# Mutating a minibinder against Cas2

The target is the bacterial CRISPR-associated endoribonuclease Cas2. Every structure and binding outcome here is computed rather than measured.

Target sequence: MRVLVMFDLPVVTKRERRTATKFRKYLLNEGYVMLQYSIYYRICNGYDMAKKFSYQIENHVPEKGSVRMLTLTEKQFSEMRLLVGDPLPNEEKVKSDNLTVF

Starting binder: NRLYPLIVLNLDGSYTMIIAIYSTEAMRRARARIRAEGDDLSDDDLQILVMLAAFRATLVVPGKDYEDALRRGREALRAWEAAQ

Predicted structure:
């Protein structure tokens, strides 16, 4: 199974930005892998391990913002889809190479 | 806006569409502001901070199957866009 962590943290002030990068570094140091911006996952060998990681994250959650967690089976993770499309033509640009459209 | 869709299979065999929405203009402004403030950041850290500053919404939409989740996800996005 895999534990998925999604976060939304404020980054207006320098202190808030340090807090956000510290939380990201915490996840990376704990063996999480970036799936998308602000979405990280970790492989767990069982439900007890996933529960332990959830508890540990609760102790590192910043005071402001939100952190969401989801435990996925390997089947659920393997069926995950990334939907990617072309940028809209003639829009006010940002030329984003990573634009995703349904 | 910039969209990051994700479809997840639930334990009961249904699907959940998750759509993260970011303002591309806010990305540009945040990058310029953070660089001007002189933060000593890796490229990865800078990009994460830019995306956090540009966050608009997360839509979470259930569906009975893959195609239903996709259709309902598009409907939710259009509704969200109309409400802006």
């Amino acid at each position: 199974m895999r534990v998925l962590v999604m976060f939304d943290l404020p980054v207006v002030t320098k202190r808030e930005r340090r807090t956000a990068t510290k939380f990201r570094k915490y996840l990376l140091n704990e063996g999480y892998v970036m799936l998308q911006y602000s979405i990280y996952y970790r492989i767990c060998n069982g439900y007890d391990m996933a529960k332990k990681f959830s508890y540990q994250i609760e102790n590192h959650v910043p005071e402001k913002g939100s952190v969401r967690m989801l435990t996925l089976t390997e089947k659920q993770f393997s069926e995950m889809r990334l939907l990617v499309g072309d940028p809209l033509p003639n829009e006010e640009k940002v030329k984003s190479d990573n634009l995703t459209v349904f | 806006n910039r969209l990051y869709p994700l479809i997840v299979l639930n334990l009961d065999g249904s699907y959940t569409m998750i759509i993260a929405i970011y303002s591309t203009e806010a990305m540009r402004r945040a990058r310029a502001r953070i660089r001007a403030e002189g933060d000593d950041l890796s490229d990865d850290d800078l990009q994460i901070l830019v995306m956090l500053a540009a966050f608009r919404a997360t839509l979470v939409v259930p569906g009975k199957d893959y195609e239903d989740a996709l259709r309902r996800g598009r409907e939710a996005l259009r509704a969200w866009e109309a409400a802006q």

The binder's first strand lies along the target's, pairing binder Ile7 with Cas2 Arg81. Its first helix and the following loop bring acidic side chains to Cas2 Lys14 and Arg17. Its second helix covers Cas2 Phe7, Val11 and Tyr37, and its third reaches Cas2 Phe102. Each step mutates the baseline, the best design so far.

## Step 1: P5I + I48Q

Predicted binding with P5I + I48Q improves greatly. Proline only rests against Cas2 Leu83, whereas isoleucine adds a backbone hydrogen bond to it and reaches Cas2 Phe102. Restoring the amide hydrogen that proline lacks plausibly extends the strand pairing. Binder Gln48 keeps its predecessor's partners, Cas2 Arg24 and Tyr37. The pose also shifts, and neither mutation can take sole credit. Both enter the baseline.

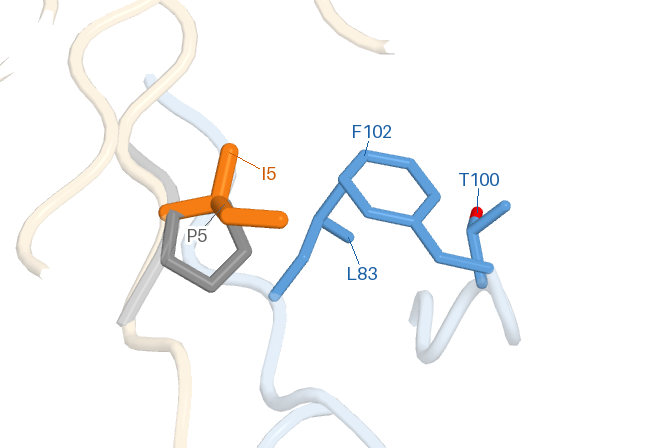
P5I beside Cas2 Leu83 and Phe102, with the old side chain gray, the new one orange and target residues blue. Only one of the repeated predictions is pictured each time, with dashes for its possible hydrogen bonds; some don't hold up in repeat predictions, and the text doesn't count them.

## Step 2: F55K + L77V

Following F55K + L77V, the modelled complex is much less stable. In the baseline, Phe55 lies against Cas2 Asp8, and binder Leu77 grazes Cas2 Phe102. The variant cannot be placed reliably, so contacts offer no explanation.

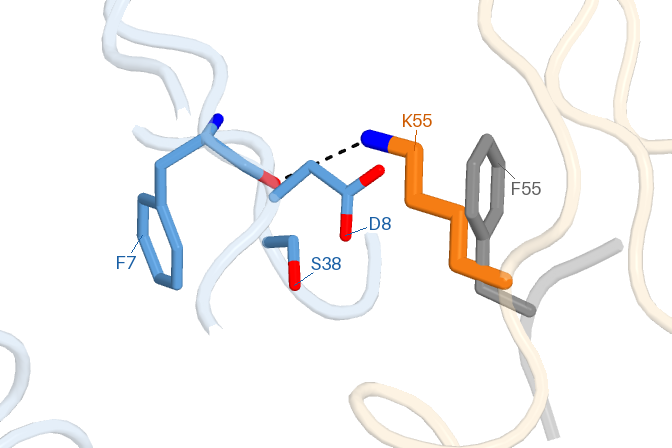
F55K near Cas2 Phe7, Asp8 and Ser38.

## Step 3: Y4D + Q48A

Here Y4D + Q48A sharply lowers predicted binding. Binder Tyr4 contacts Cas2 Gln36, Tyr37 and Val84, while aspartate manages only a hydrogen bond to the first. Binder Ala48 also loses Cas2 Tyr37, so uncovering that ring may be the cost.

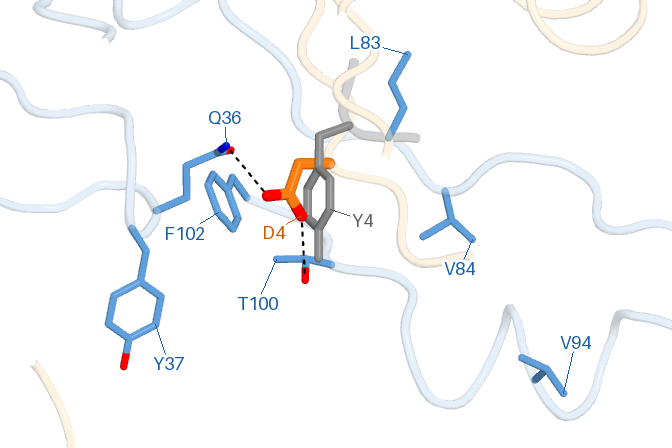
Y4D near Cas2 Gln36, Tyr37 and Val84.

## Step 4: V8I + F55K

Computed binding with V8I + F55K worsens greatly. The original side chains meet Cas2 Met80 and Asp8, respectively. With no dependable pose for the variant, the cause stays open.

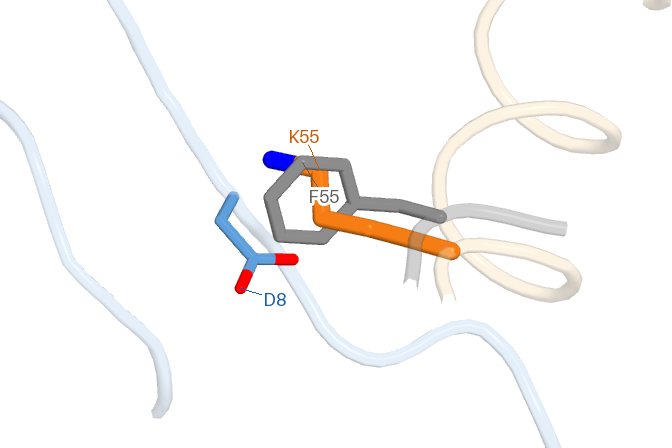
F55K overlaid on the baseline pose beside Cas2 Asp8.

## Step 5: G38W + R74Y

Following G38W + R74Y, the complex is predicted to be far less stable. Binder Gly38 has no consistent partner, and binder Arg74 leans on Cas2 Phe102. The loop may need glycine's flexibility, but the variant's placement is too uncertain to tell.

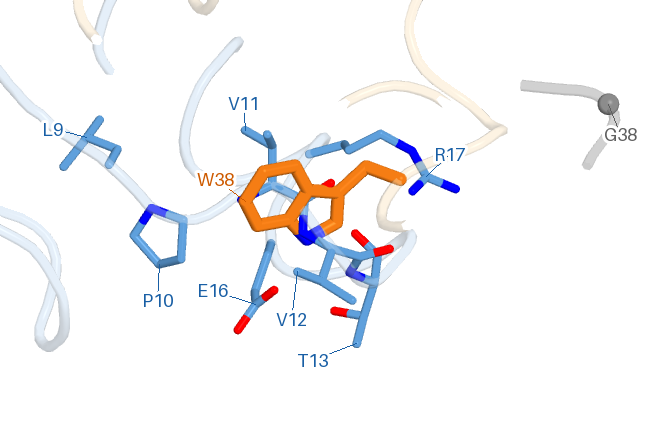
G38W overlaid on the baseline pose near Cas2 Val11, Val12 and Arg17.

## Step 6: L6Y + Q47N

Here L6Y + Q47N lowers expected binding substantially. Tyrosine keeps leucine's contact with Cas2 Met80 and adds hydrogen bonds to Cas2 Gln36 and Glu91. However, the shorter binder Asn47 hardly reaches Cas2 Tyr37, and binder Leu9 loses its bond to Cas2 Gln76. The bulky ring may unseat neighbouring parts of the strand.

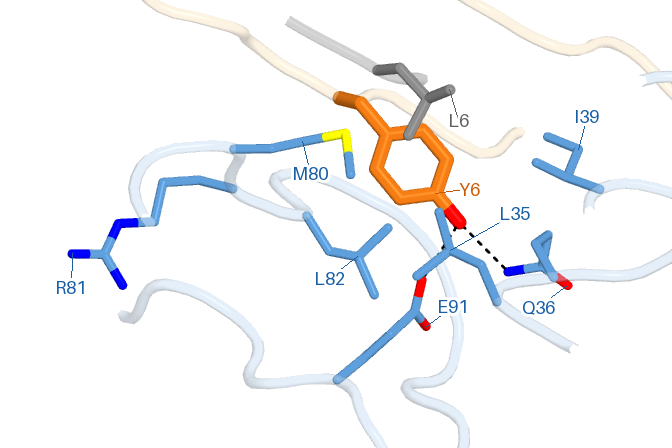
L6Y among Cas2 Gln36, Met80, Leu82 and Glu91.

## Step 7: L6A + E37V

Modelled binding with L6A + E37V worsens markedly. Alanine still touches Cas2 Met80, but valine gives up glutamate's salt bridge to Cas2 Arg17 and backbone bond to Cas2 Lys14. The pose shifts, and either lost charge pairing or reduced hydrophobic bulk could be responsible.

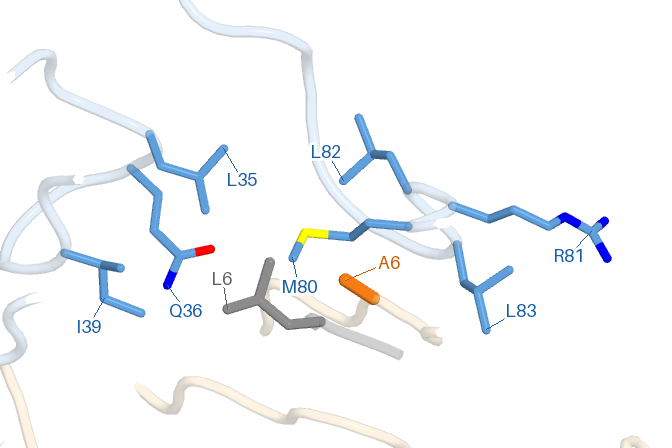
L6A near Cas2 Ile39, Met80 and Leu82.

## Step 8: D39L + F55I

Following D39L + F55I, the computed complex is much less stable. Leucine cannot reproduce binder Asp39's salt bridge to Cas2 Arg17, and isoleucine replaces the ring beside Cas2 Asp8. No trustworthy pose emerges to show which matters.

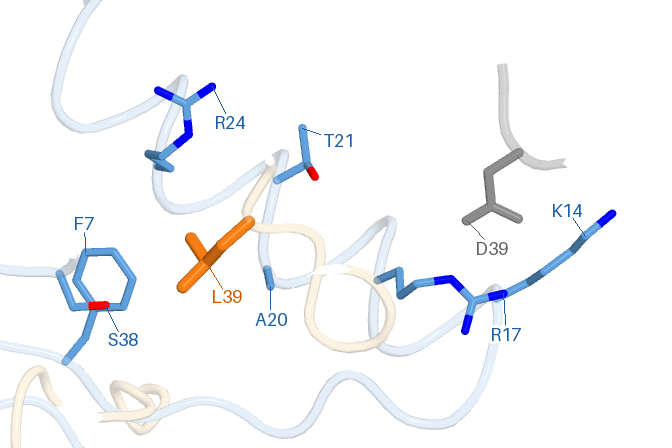
D39L overlaid on the baseline pose near Cas2 Lys14 and Arg17.

## Step 9: L3W + L52S

Here L3W + L52S strongly lowers predicted binding. Tryptophan trades Cas2 Phe102 for the target's Gly85 to Pro87 stretch. Serine keeps Cas2 Val11 but loses Cas2 Phe7, and a small polar group probably suits that greasy patch poorly.

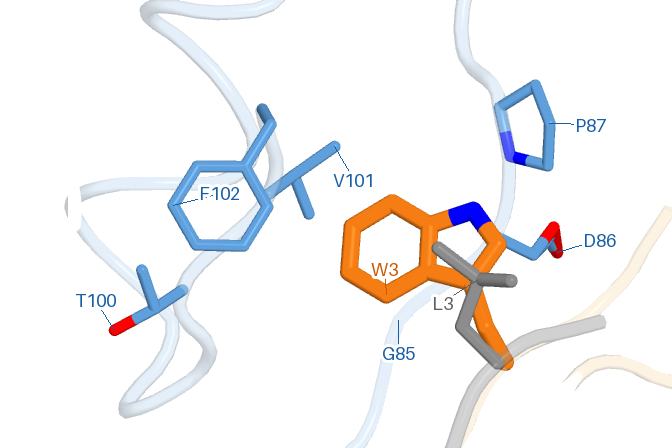
L3W near Cas2 Gly85, Asp86, Pro87 and Phe102.

## Step 10: V8I + L9P

Predicted binding with V8I + L9P improves. The partners are unchanged: binder position 8 meets Cas2 Met80, while position 9 touches Cas2 Glu79 and bonds through its backbone to Cas2 Gln76. Elsewhere, binder Gln48 gains Cas2 Met34. Isoleucine may fill space better, or proline may stiffen the strand's end, but the contacts do not settle it. Both join the baseline.

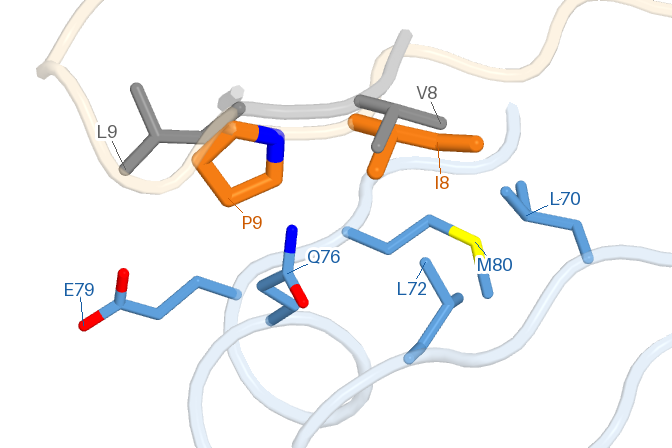
V8I + L9P beside Cas2 Gln76, Glu79 and Met80.

## Step 11: Q48M + F55K

Following Q48M + F55K, the modelled complex is about equally stable. Methionine loses Cas2 Met34 but adds Cas2 Phe7, Ala20 and Thr21, while lysine only brushes Cas2 Phe7 and Asp8. The broader packing may offset two hydrogen bonds lost from the binder's first helix. The baseline is unchanged.

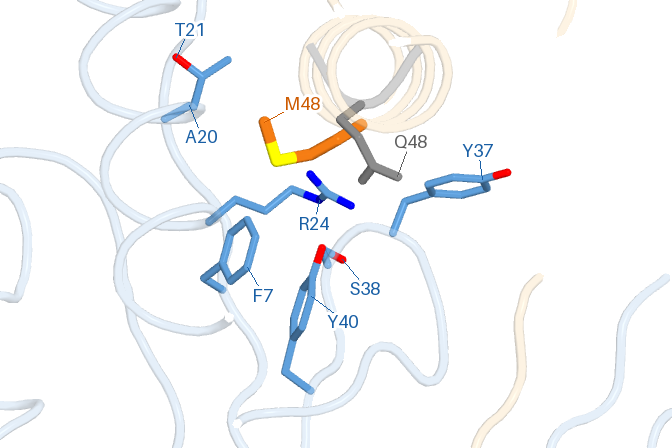
Q48M among Cas2 Phe7, Ala20, Thr21, Arg24 and Tyr37.

## Step 12: I7N + A20L

Here I7N + A20L lowers computed binding. Asparagine preserves the backbone pairing with Cas2 Arg81 but drops the hydrophobic contact with Cas2 Leu83. Binder Leu20 now reaches Cas2 Ile39, apparently without compensating.

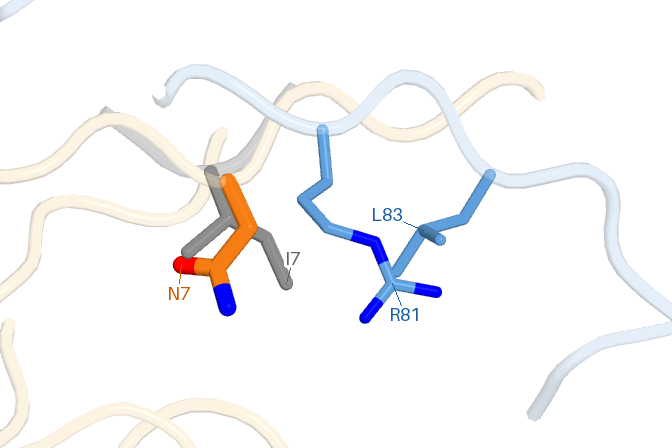
I7N beside Cas2 Arg81 and Leu83.

## Step 13: D45E + L49Y

Expected binding with D45E + L49Y worsens. Despite carrying the same charge, glutamate loses aspartate's salt bridges to Cas2 Arg24 and Lys25, suggesting that geometry matters. Tyrosine exchanges leucine's contact with Cas2 Val11 for a hydrogen bond to Cas2 Thr21.

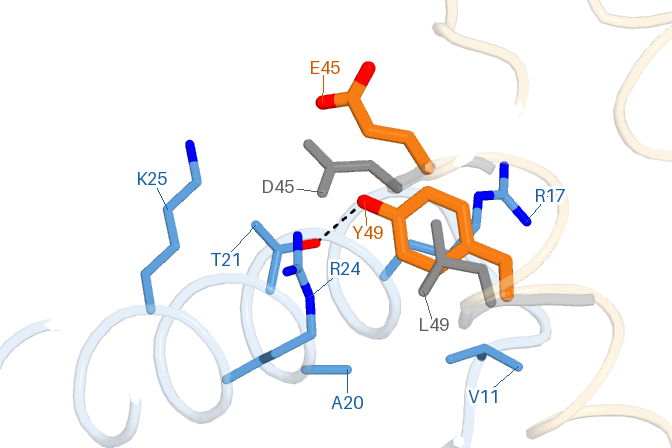
D45E + L49Y near Cas2 Val11, Thr21, Arg24 and Lys25.

## Step 14: P9Y + Y22L

Following P9Y + Y22L, the predicted complex is far less stable. Binder Tyr9 keeps the backbone bond to Cas2 Gln76 but leaves Cas2 Glu79, and binder position 22 loses a marginal touch on Cas2 Tyr37. These modest changes hardly explain so large a drop.

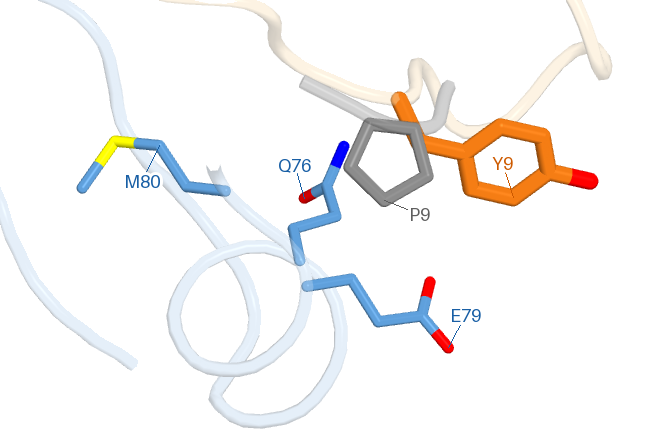
P9Y beside Cas2 Gln76, Glu79 and Met80.

## Step 15: Y4L + Q48D

Here Y4L + Q48D greatly lowers modelled binding. Leucine trades Cas2 Tyr37 and Val84 for Cas2 Ile39 and Leu82, while the shorter aspartate retains only Cas2 Arg24. As in step 3, both positions abandon Cas2 Tyr37, a plausible shared cause.

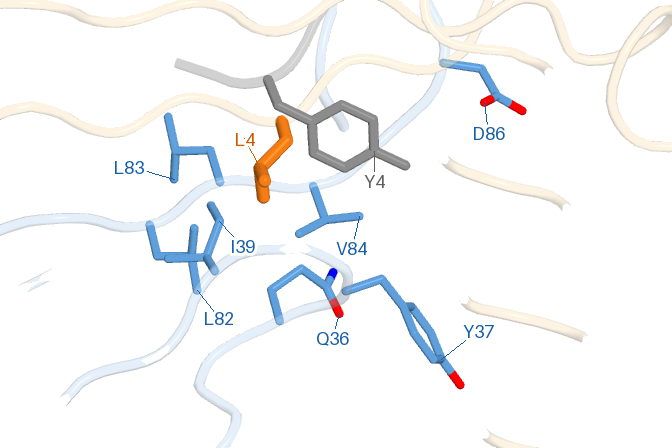
Y4L among Cas2 Gln36, Tyr37, Ile39 and Leu82.

## Step 16: D39Y + L49E

Predicted binding with D39Y + L49E worsens sharply. Tyrosine replaces the salt bridge to Cas2 Arg17 with a hydrogen bond to Cas2 Lys14. Glutamate loses Cas2 Val11 and scarcely meets Cas2 Arg17, so its charge seems a poor substitute for leucine's packing.

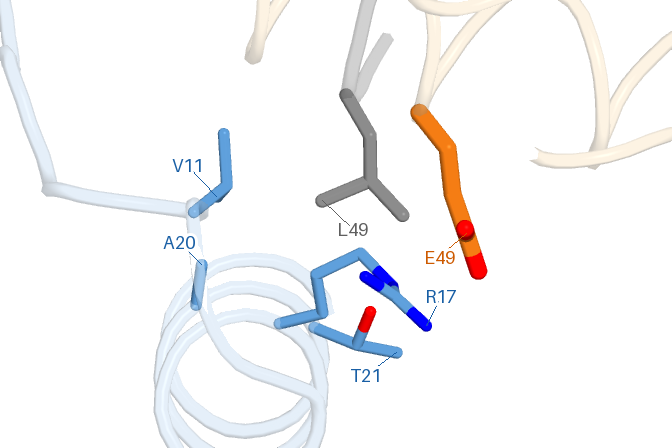
L49E near Cas2 Val11, Arg17 and Thr21.

## Step 17: R33P + L52V

Following R33P + L52V, the computed complex is much less stable. Proline removes a like charge near Cas2 Arg17, but it also loses the hydrogen bond to the Cas2 Val12 backbone and may distort the binder's helix. Valine swaps Cas2 Phe7 for Cas2 Leu9, missing the same ring that serine does.

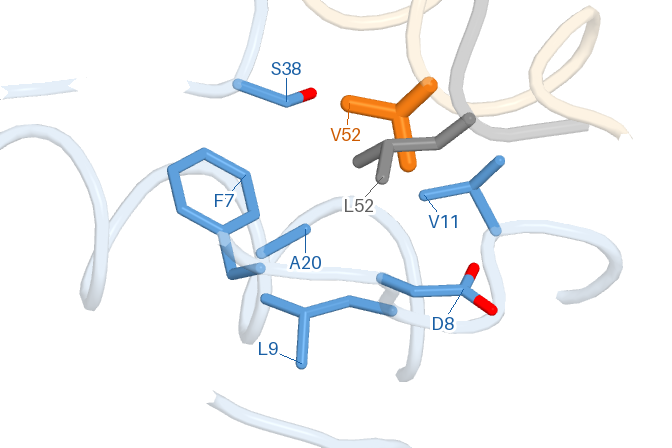
L52V near Cas2 Phe7, Leu9 and Val11.

## Step 18: L11F + M51I

Here L11F + M51I lowers predicted binding steeply. Phenylalanine keeps Cas2 Gln76 and adds Cas2 Thr73, and isoleucine stays on Cas2 Tyr37. Binder Gln48 loses Cas2 Met34, but the contacts leave the size of the drop unexplained.

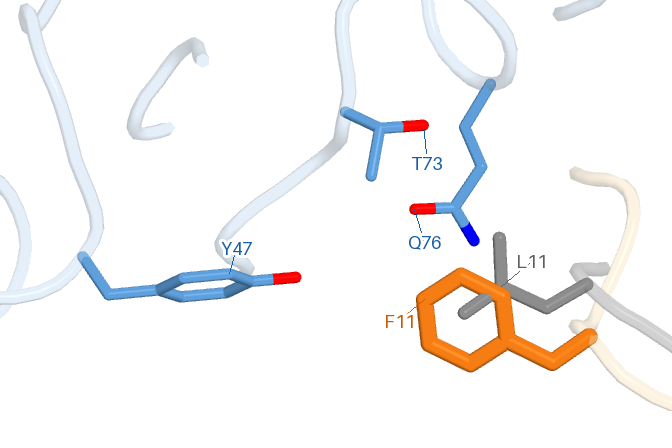
L11F beside Cas2 Thr73 and Gln76.

## Step 19: Y4F + Q48H

Modelled binding with Y4F + Q48H worsens. Histidine keeps glutamine's partners, whereas phenylalanine holds Cas2 Gln36 but loses Cas2 Tyr37 and Val84. The hydroxyl of binder Tyr4 may help position its ring, though histidine could also contribute to the loss.

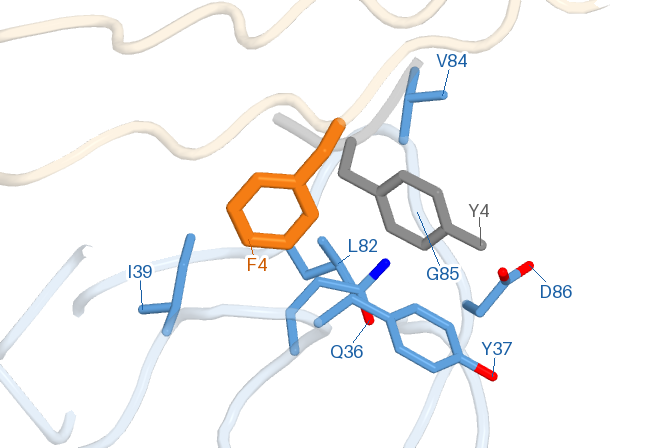
Y4F near Cas2 Gln36, Tyr37 and Val84.

## The best design and what Cas2 wants

The best design comes from step 10. It carries P5I + V8I + L9P + I48Q and is predicted to bind far better than the start, with a confidently modelled interface.

Final binder: NRLYILIIPNLDGSYTMIIAIYSTEAMRRARARIRAEGDDLSDDDLQQLVMLAAFRATLVVPGKDYEDALRRGREALRAWEAAQ

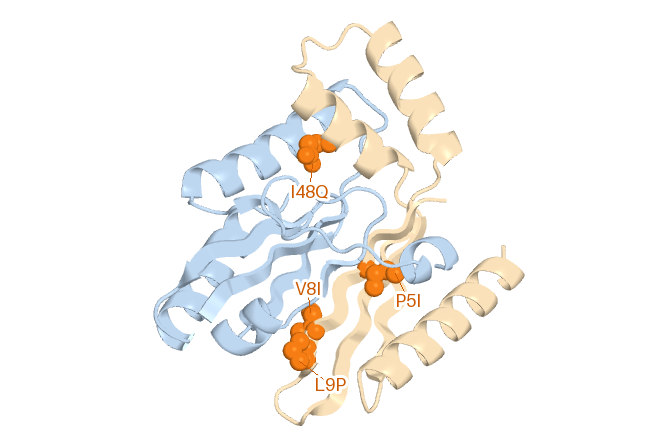
The final complex, with Cas2 pale blue, the binder pale orange and side chains that differ from the start as orange spheres.

Because mutations come in pairs, preferences at single positions are inferences. The predictions favor a hydrophobic binder strand, with Ile5 and Ile7 pairing to the backbone of Cas2 Leu83 and Arg81. Binder Leu6 and Ile8 cover Cas2 Met80, and binder Tyr4 and Pro9 flank this stretch.

On the binder's second helix, they favor leucines at 49 and 52 over the patch formed by Cas2 Val11 and Phe7. Binder position 48 appears to need enough length to reach Cas2 Tyr37, as glutamine and methionine do. Binder Glu37 and Asp39 supply acids for Cas2 Arg17, while binder Asp44 and Asp45 serve the patch at Cas2 Arg24 and Lys25.

The predictions disfavor variants that break these salt bridges, shorten binder positions 4, 48 or 52, put polar groups at 7 or 49, or place proline in the first helix. Extra contacts from a larger aromatic side chain are not enough on their own to signal better predicted binding.